Our target is a head-tail connector protein from Tissierellales. The site we care about is a mostly helical surface, where hydrophobic side chains lie among charged and polar ones.

Here is the target sequence: MINLQETKEWLRVDYDEDDTQIQLLIDTAETYLRDSIDDFDIKLVNDKFKNKAKLVMLVLVTNWYDNREFTELNVDEKVRYTINSLIQQMKHGYYGDINE

And here is the 92-residue minibinder we started from: SLEALKKAAETDGVALVLYMVALIRKGQLTNAYIRKVINSVDDDQSILIIIGLIQQMNREKNKKIKKRFRKAIQFFIDNSTDRVKEQGEWLL

Predicted structure:
Amino acid sequence: MINLQETKEWLRVDYDEDDTQIQLLIDTAETYLRDSIDDFDIKLVNDKFKNKAKLVMLVLVTNWYDNREFTELNVDEKVRYTINSLIQQMKHGYYGDINE
Amino acid sequence: SLEALKKAAETDGVALVLYMVALIRKGQLTNAYIRKVINSVDDDQSILIIIGLIQQMNREKNKKIKKRFRKAIQFFIDNSTDRVKEQGEWLL
């Protein structure tokens, strides 16, 4: 899925002190998607699904990482709503071109 | 390097947004490339790209670069499908 190095590039973190925390957020985002989307591992064979899943993870990790500097910050309500809507579409979406 | 990222962007969604961010920061993201991206991804991925670029814009402290993000996001929205336009305008 997404890896530590590309995530650090996206977050513009050029030091190693947060590596364990960032990796935890990556793992959390993946688990969240896998638990939210039916047949997640089967759907990952589809390149369009995989690219969408990777971008959802990147958005979630970015939001959670940015909010770690404040106590319980509101996730941007519009972003949360939009991400949840996209996850529901991915949960129920047809990806019949998985092996094409 | 930027060239390696450009090649990866052809097939990988994270590399694509990383490449777009790098080009925005260098003042080198063209409208032609934005149209190419719009034509290569579906509406859901377009919305995700827009969200990611907004996140990067909001994290950006340099006012000139922030303005480049704003312009790129607006062009992306304006040249997308009606669904993406509506969602993008609401998010922005």
């Amino acid at each position: 899925m997404i890896n530590l190095q590309e995530t650090k590039e996206w977050l513009r973190v050029d030091y190693d002190e947060d590596d364990t925390q960032i990796q935890l957020l990556i793992d959390t985002a993946e688990t969240y998607l896998r638990d939210s989307i039916d047949d997640f591992d089967i759907k990952l064979v589809n390149d369009k699904f995989k690219n969408k899943a990777k971008l959802v993870m990147l958005v979630l990790v970015t939001n959670w990482y940015d909010n770690r500097e404040f106590t319980e910050l509101n996730v941007d309500e519009k972003v949360r709503y939009t991400i949840n809507s996209l996850i529901q579409q991915m949960k129920h979406g047809y990806y019949g071109d998985i092996n094409e | 390097s930027l060239e390696a990222l450009k090649k990866a962007a052809e097939t990988d969604g994270v590399a694509l947004v990383l490449y777009m961010v790098a080009l925005i920061r260098k003042g080198q993201l063209t409208n032609a490339y934005i149209r190419k991206v719009i034509n290569s991804v579906d509406d859901d991925q377009s919305i995700l790209i827009i969200i990611g670029l907004i996140q990067q814009m909001n994290r950006e402290k340099n006012k000139k670069i922030k303005k480049r993000f704003r312009k790129a996001i607006q062009f992306f929205i304006d040249n997308s499908t009606d669904r993406v336009k509506e969602q993008g305008e609401w998010l922005l």

None of these binders was ever made or assayed, so every structure and every outcome is a computed prediction. The starting binder met the target mainly through its helices 2, 4 and 6, and each mutant was built on the running best.

We began in helix 4 with R59S. The arginine had hydrogen-bonded to the backbone of target L11 and formed a salt bridge with target D66. The change yielded a binder predicted to grip less firmly than the running best. Serine made no lasting contact, probably because it was too short to reach either partner.

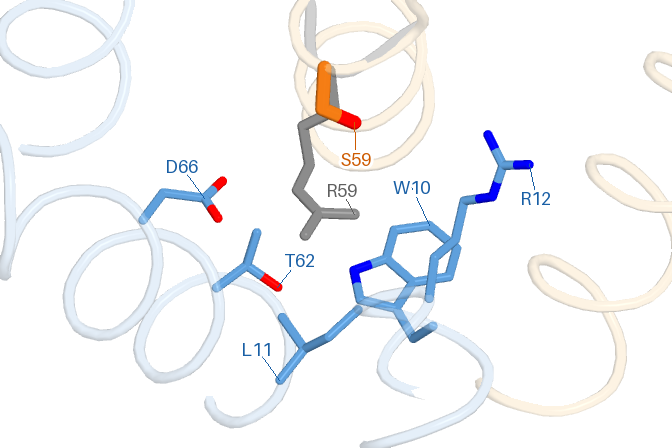
R59S is shown with the old side chain in gray, the new one in orange, and target W10, L11, R12, T62 and D66 in blue. Here and below, any dashes link polar atoms that lie close in one sampled model; the description keeps to bonds found in a majority of the models.

Over in helix 6, R83S replaced an arginine that hydrogen-bonded to target Q89. Applied to this binder, it gave a looser predicted hold. The serine found no steady partner, and binder V14, V17 and Q45 lost contacts too, so the arginine may have helped to seat the binder as a whole.

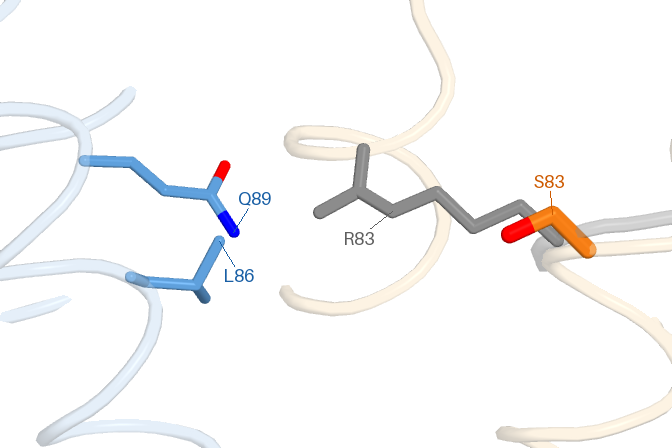
R83S is shown beside target L86 and Q89.

W90F, also in helix 6, changed a tryptophan that lay against target K78 and Y81 and made a backbone hydrogen bond to that lysine. Set against the running best, its computed binding was inferior. Phenylalanine kept all those interactions, so the local contacts did not explain the result, though a smaller ring may have covered less surface.

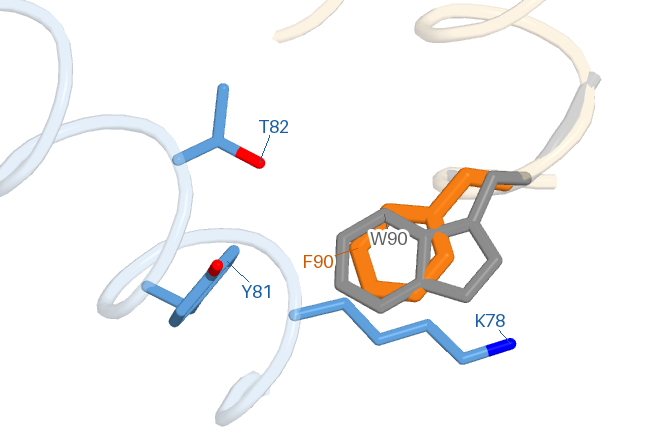
W90F appears with target K78, Y81 and T82.

A turn earlier in that helix, Q87M replaced a glutamine that only grazed target T82. With it swapped in, the binder ended up weaker in the prediction. Methionine did settle against T82, so a gained contact was no guarantee of a better design. Nothing in the contacts accounted for the loss.

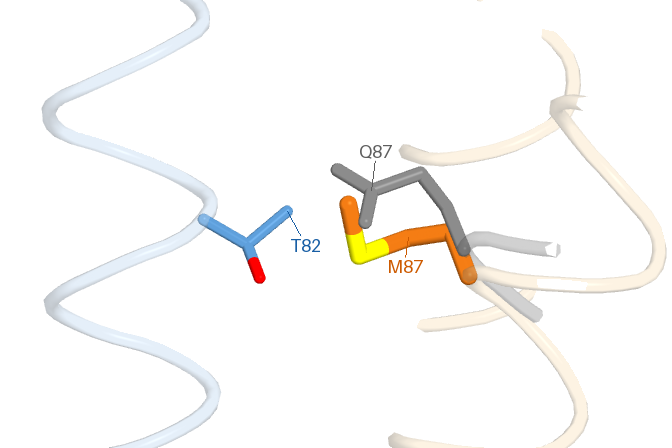
Q87M is drawn next to target T82.

R25D reversed a charge in helix 2, where the arginine had sat near another positive residue, target R12. The resulting binder was expected to grip about as firmly as the running best, and the change was not kept. Aspartate formed a salt bridge with R12. Perhaps water screened these charges enough that neither repulsion nor attraction mattered much.

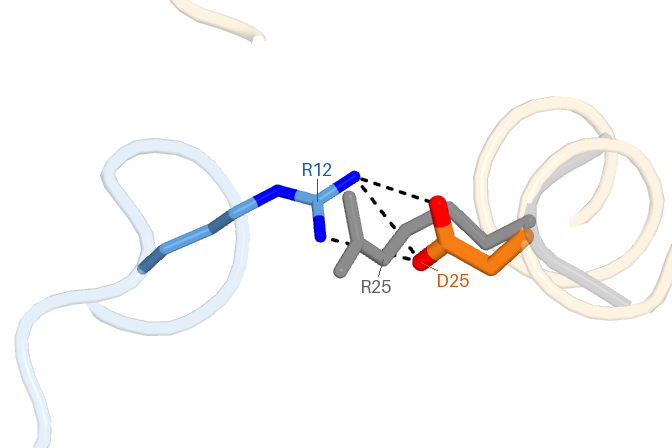
R25D is shown with target R12.

The binder's loop residue E60 already had a salt bridge to target R12, and E60Y put a tyrosine there. This yielded a looser binder in the model. Tyrosine lay against R12 and hydrogen-bonded to it, while binder V14 and V17 lost contacts with target E6 and L55, respectively. A neutral ring may have been a poor substitute for the charge, or its bulk may have shifted the fit.

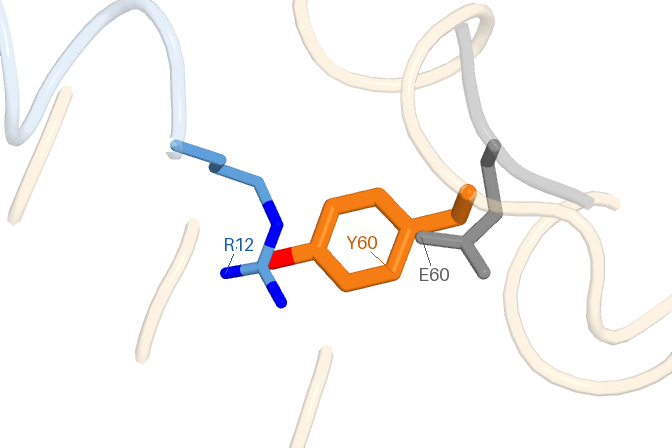
E60Y appears alongside target R12.

The next mutant combined R83T and L91R in helix 6. The original arginine bonded to target Q89, and the leucine rested on target K78, V79 and T82. Against the running best, predicted binding proved inferior. Neither new residue held a contact, and binder W90 lost its hydrogen bond to target K78 and its contact with target Y81. Losing R83 had already been costly with serine, so we could not tell how much L91R contributed.

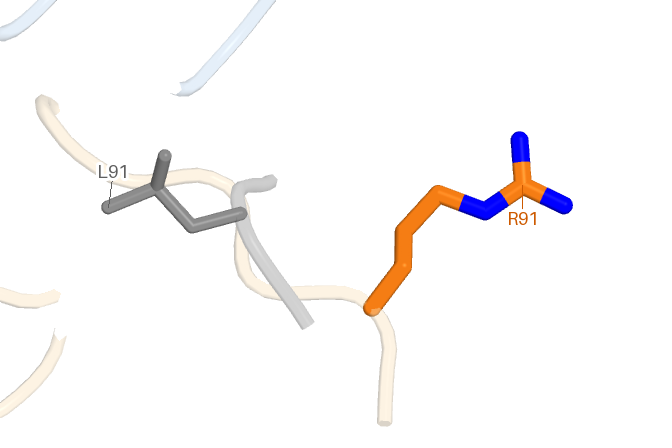
L91R is shown with the old binder laid onto the new pose, with no target residue near enough to draw.

Back in helix 2, G13L added a side chain where glycine had offered only a backbone hydrogen bond to target N51. The binder ended up with weaker predicted binding. Leucine kept the bond and touched target N51 and L55, but its neighbors rearranged, with binder V17 leaving target L55 and binder V14 leaving target E6. The leucine may have been large enough to push the helix out of place.

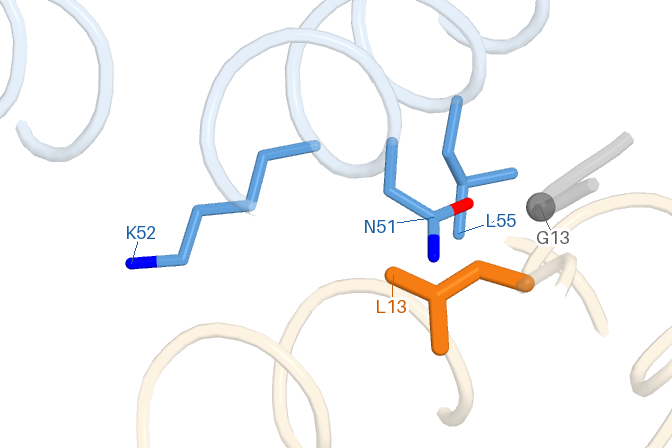
G13L is drawn among target N51, K52 and L55.

L18I and Q56A then came together. In helix 2, the leucine had touched target E9 and W10, and in helix 4, the glutamine had lain against the same tryptophan and hydrogen-bonded to its backbone. The pair yielded a binder modelled to grip less firmly. Isoleucine retained only W10, alanine scarcely reached it, and binder R59 moved its hydrogen bond from the backbone of target L11 to that of W10. Thinner packing around the tryptophan was a plausible cause, though neither change was tried alone.

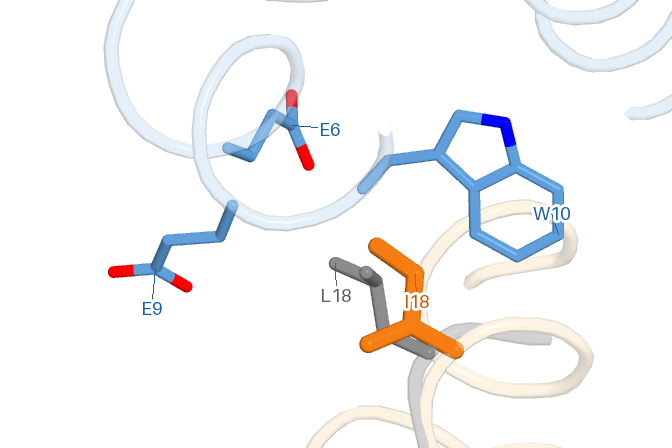
L18I is shown with target E6, E9 and W10.

G13A returned to the helix 2 glycine and its backbone bond to target N51. Applied to what was still the starting design, it yielded a tighter predicted binder, which became the running best. Alanine kept the bond and touched target N51 and L55, and binder T11 gained a backbone bond to N51. Leucine had done all that too, but with alanine, binder V14 stayed on target E6 and binder V17 on target L55. The likely lesson was that a methyl group filled this space without crowding the neighbors.

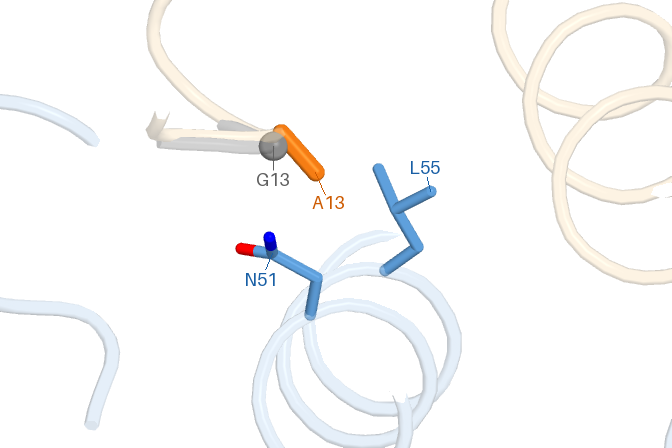
G13A appears with target N51 and L55.

With A13 carried forward, D44M replaced a helix 4 aspartate that touched target K52 and L86 and formed a salt bridge with the lysine. Its computed binding was indistinguishable from that of the running best, so the aspartate stayed. Methionine touched both residues and reached target Q89 and M90 as well. The wider packing may have roughly repaid the lost salt bridge.

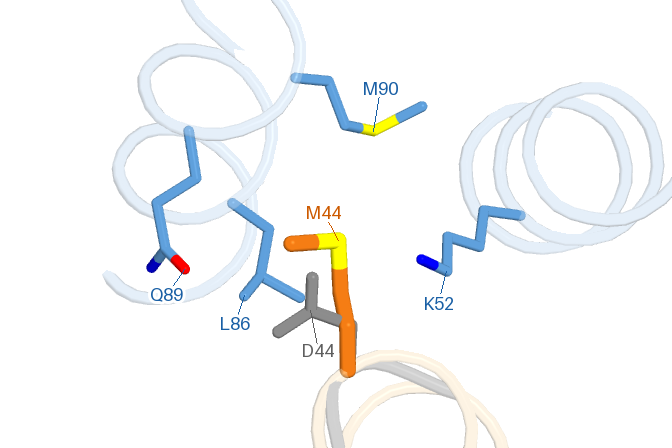
D44M is drawn with target K52, L86, Q89 and M90.

Q56Y put an aromatic ring in place of the helix 4 glutamine that lay against target W10 and bonded to its backbone. With this swap, the binder ended up far weaker in the prediction. Tyrosine preserved both interactions and reached target R12, but helix 2 rearranged. Binder V14 traded target E6 for W10 and L58, while binder V17 and L18 lost target L55 and E9, respectively. The ring probably took up room that the surrounding interface needed.

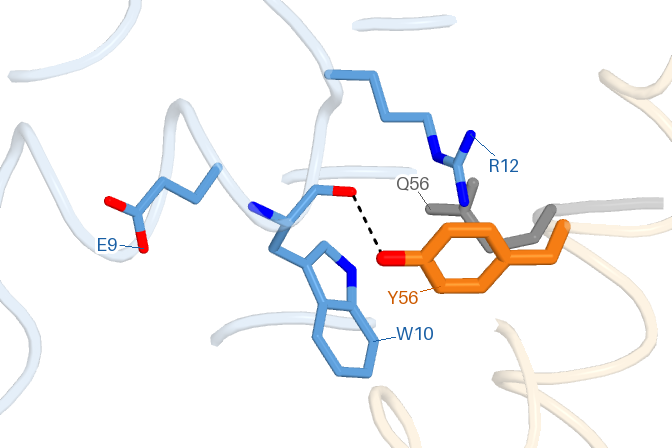
Q56Y is shown beside target E9, W10 and R12.

V21L enlarged a helix 2 valine that also rested on target W10. It yielded a binder predicted to grip just about as firmly as the running best, and it was set aside. Leucine touched the same tryptophan, suggesting that either aliphatic side chain could do the job.

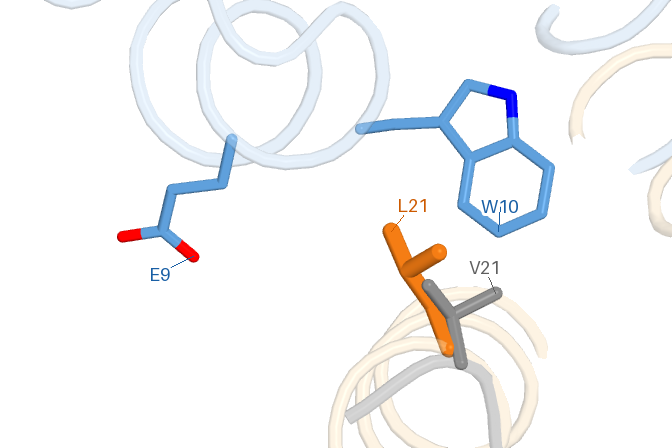
V21L appears with target E9 and W10.

L91A trimmed the helix 6 leucine, which in the running best touched target K78 and V79. In the model this gave an equivalent binder, and the leucine was retained. Alanine merely brushed K78, so the leucine's packing apparently contributed little.

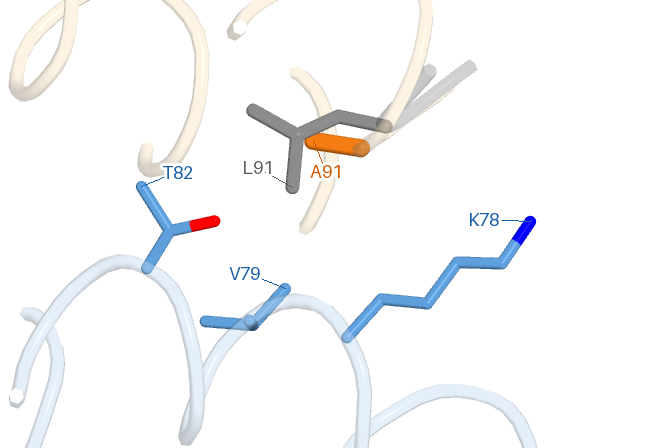
L91A is drawn near target K78, V79 and T82.

Another mutant paired D42G, at a loop aspartate bridged to target K52, with L91V, at that same leucine on target K78 and V79. Set against the running best, its predicted binding was about the same, and neither change was kept. Glycine had no stable contact, and valine only skimmed the target. Binder D44 was still there to pair with target K52, which may have made the loop's salt bridge dispensable.

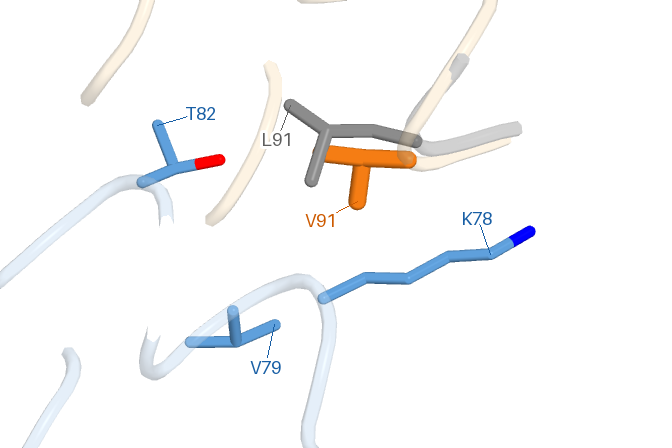
L91V is shown with target K78, V79 and T82.

D12E lengthened an aspartate in the loop before helix 2, where it formed a salt bridge with target K54 and sat near the like charge of target E6. Swapping it in left a binder predicted to be far weaker. Glutamate kept the bridge, but binder V17 lost target L55 and binder L18 lost target E9, just as with Q56Y. Accommodating the extra methylene may have displaced the helix. Aspartate is also good at capping the start of a helix, although the contacts could not confirm such a role.

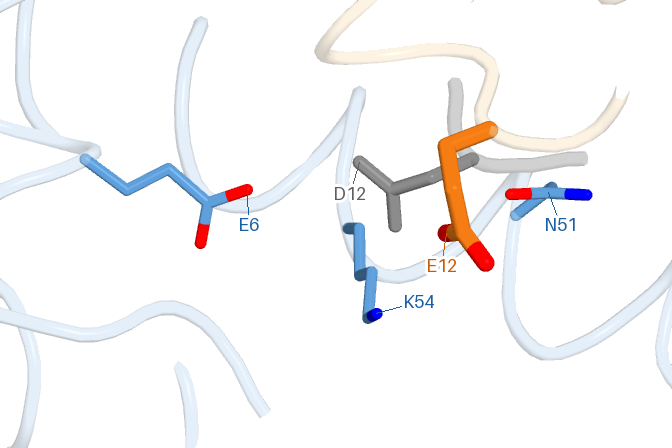
D12E appears among target E6, N51 and K54.

I51L and Q87E were made together. The helix 4 isoleucine had sat against target V59, V79 and T82, while the helix 6 glutamine hardly met T82. The pair yielded a binder expected to grip more firmly, and both changes entered the running best. Leucine kept target V59 and T82 and exchanged V79 for I83, while glutamate made no persistent contact. Leucine's shape may have suited this hydrophobic patch, or glutamate may have helped indirectly through charge or helix stability. No mutant separated the two.

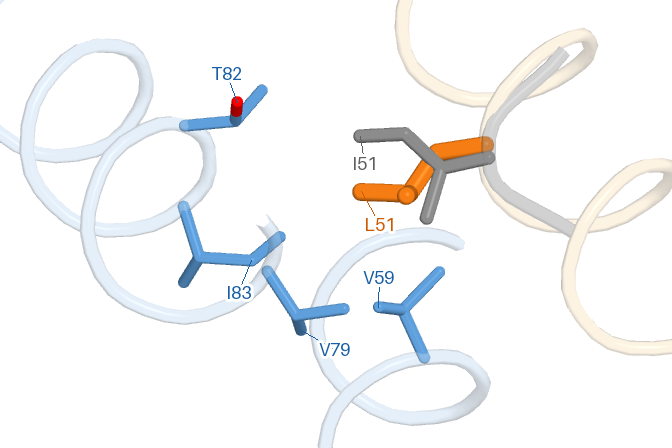
I51L is drawn with target V59, V79, T82 and I83.

That design, carrying G13A, I51L and Q87E, was the best overall. Its predicted binding was far better than that of the start, and its interface was modelled with confidence.

Here is its sequence: SLEALKKAAETDAVALVLYMVALIRKGQLTNAYIRKVINSVDDDQSILIILGLIQQMNREKNKKIKKRFRKAIQFFIDNSTDRVKEEGEWLL

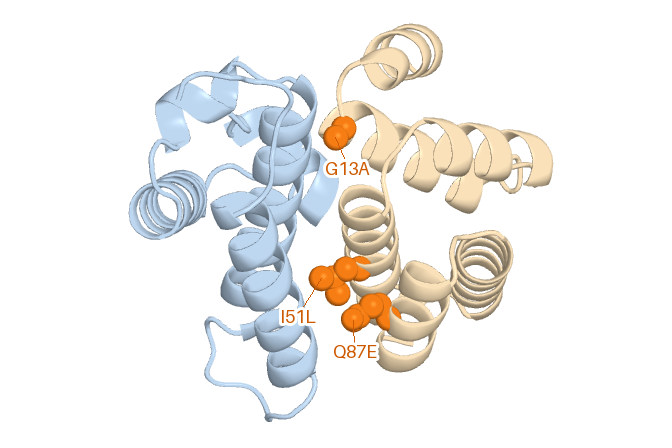
The whole final complex is shown with the target in pale blue, the binder in pale orange, and the side chains that differ from the start as orange spheres.

So what did this target want from a binder? The predictions favored a closely fitted hydrophobic center, with binder V17, L18 and V21 around target W10, binder L48 on target L55, V56 and L86, and binder L51, tried only alongside E87, on target V59, T82 and I83. At binder position 13 they preferred alanine to either glycine or leucine, and at position 90 tryptophan to phenylalanine.

Around that center, they favored polar side chains of particular lengths: binder D12 for target K54, binder Q56 for the backbone of target W10, binder R59 for target L11 and D66, and binder R83 for target Q89. Binder positions 21, 25, 42 and 44 tolerated the changes tried, and position 91 accepted smaller hydrophobic residues. The predictions argued against shortening R59 or R83, against tyrosine at binder position 60 or methionine at 87, and most strongly against extra length or bulk at 12 and 56, where the new side chain kept its own bond while helix 2 lost some of its contacts.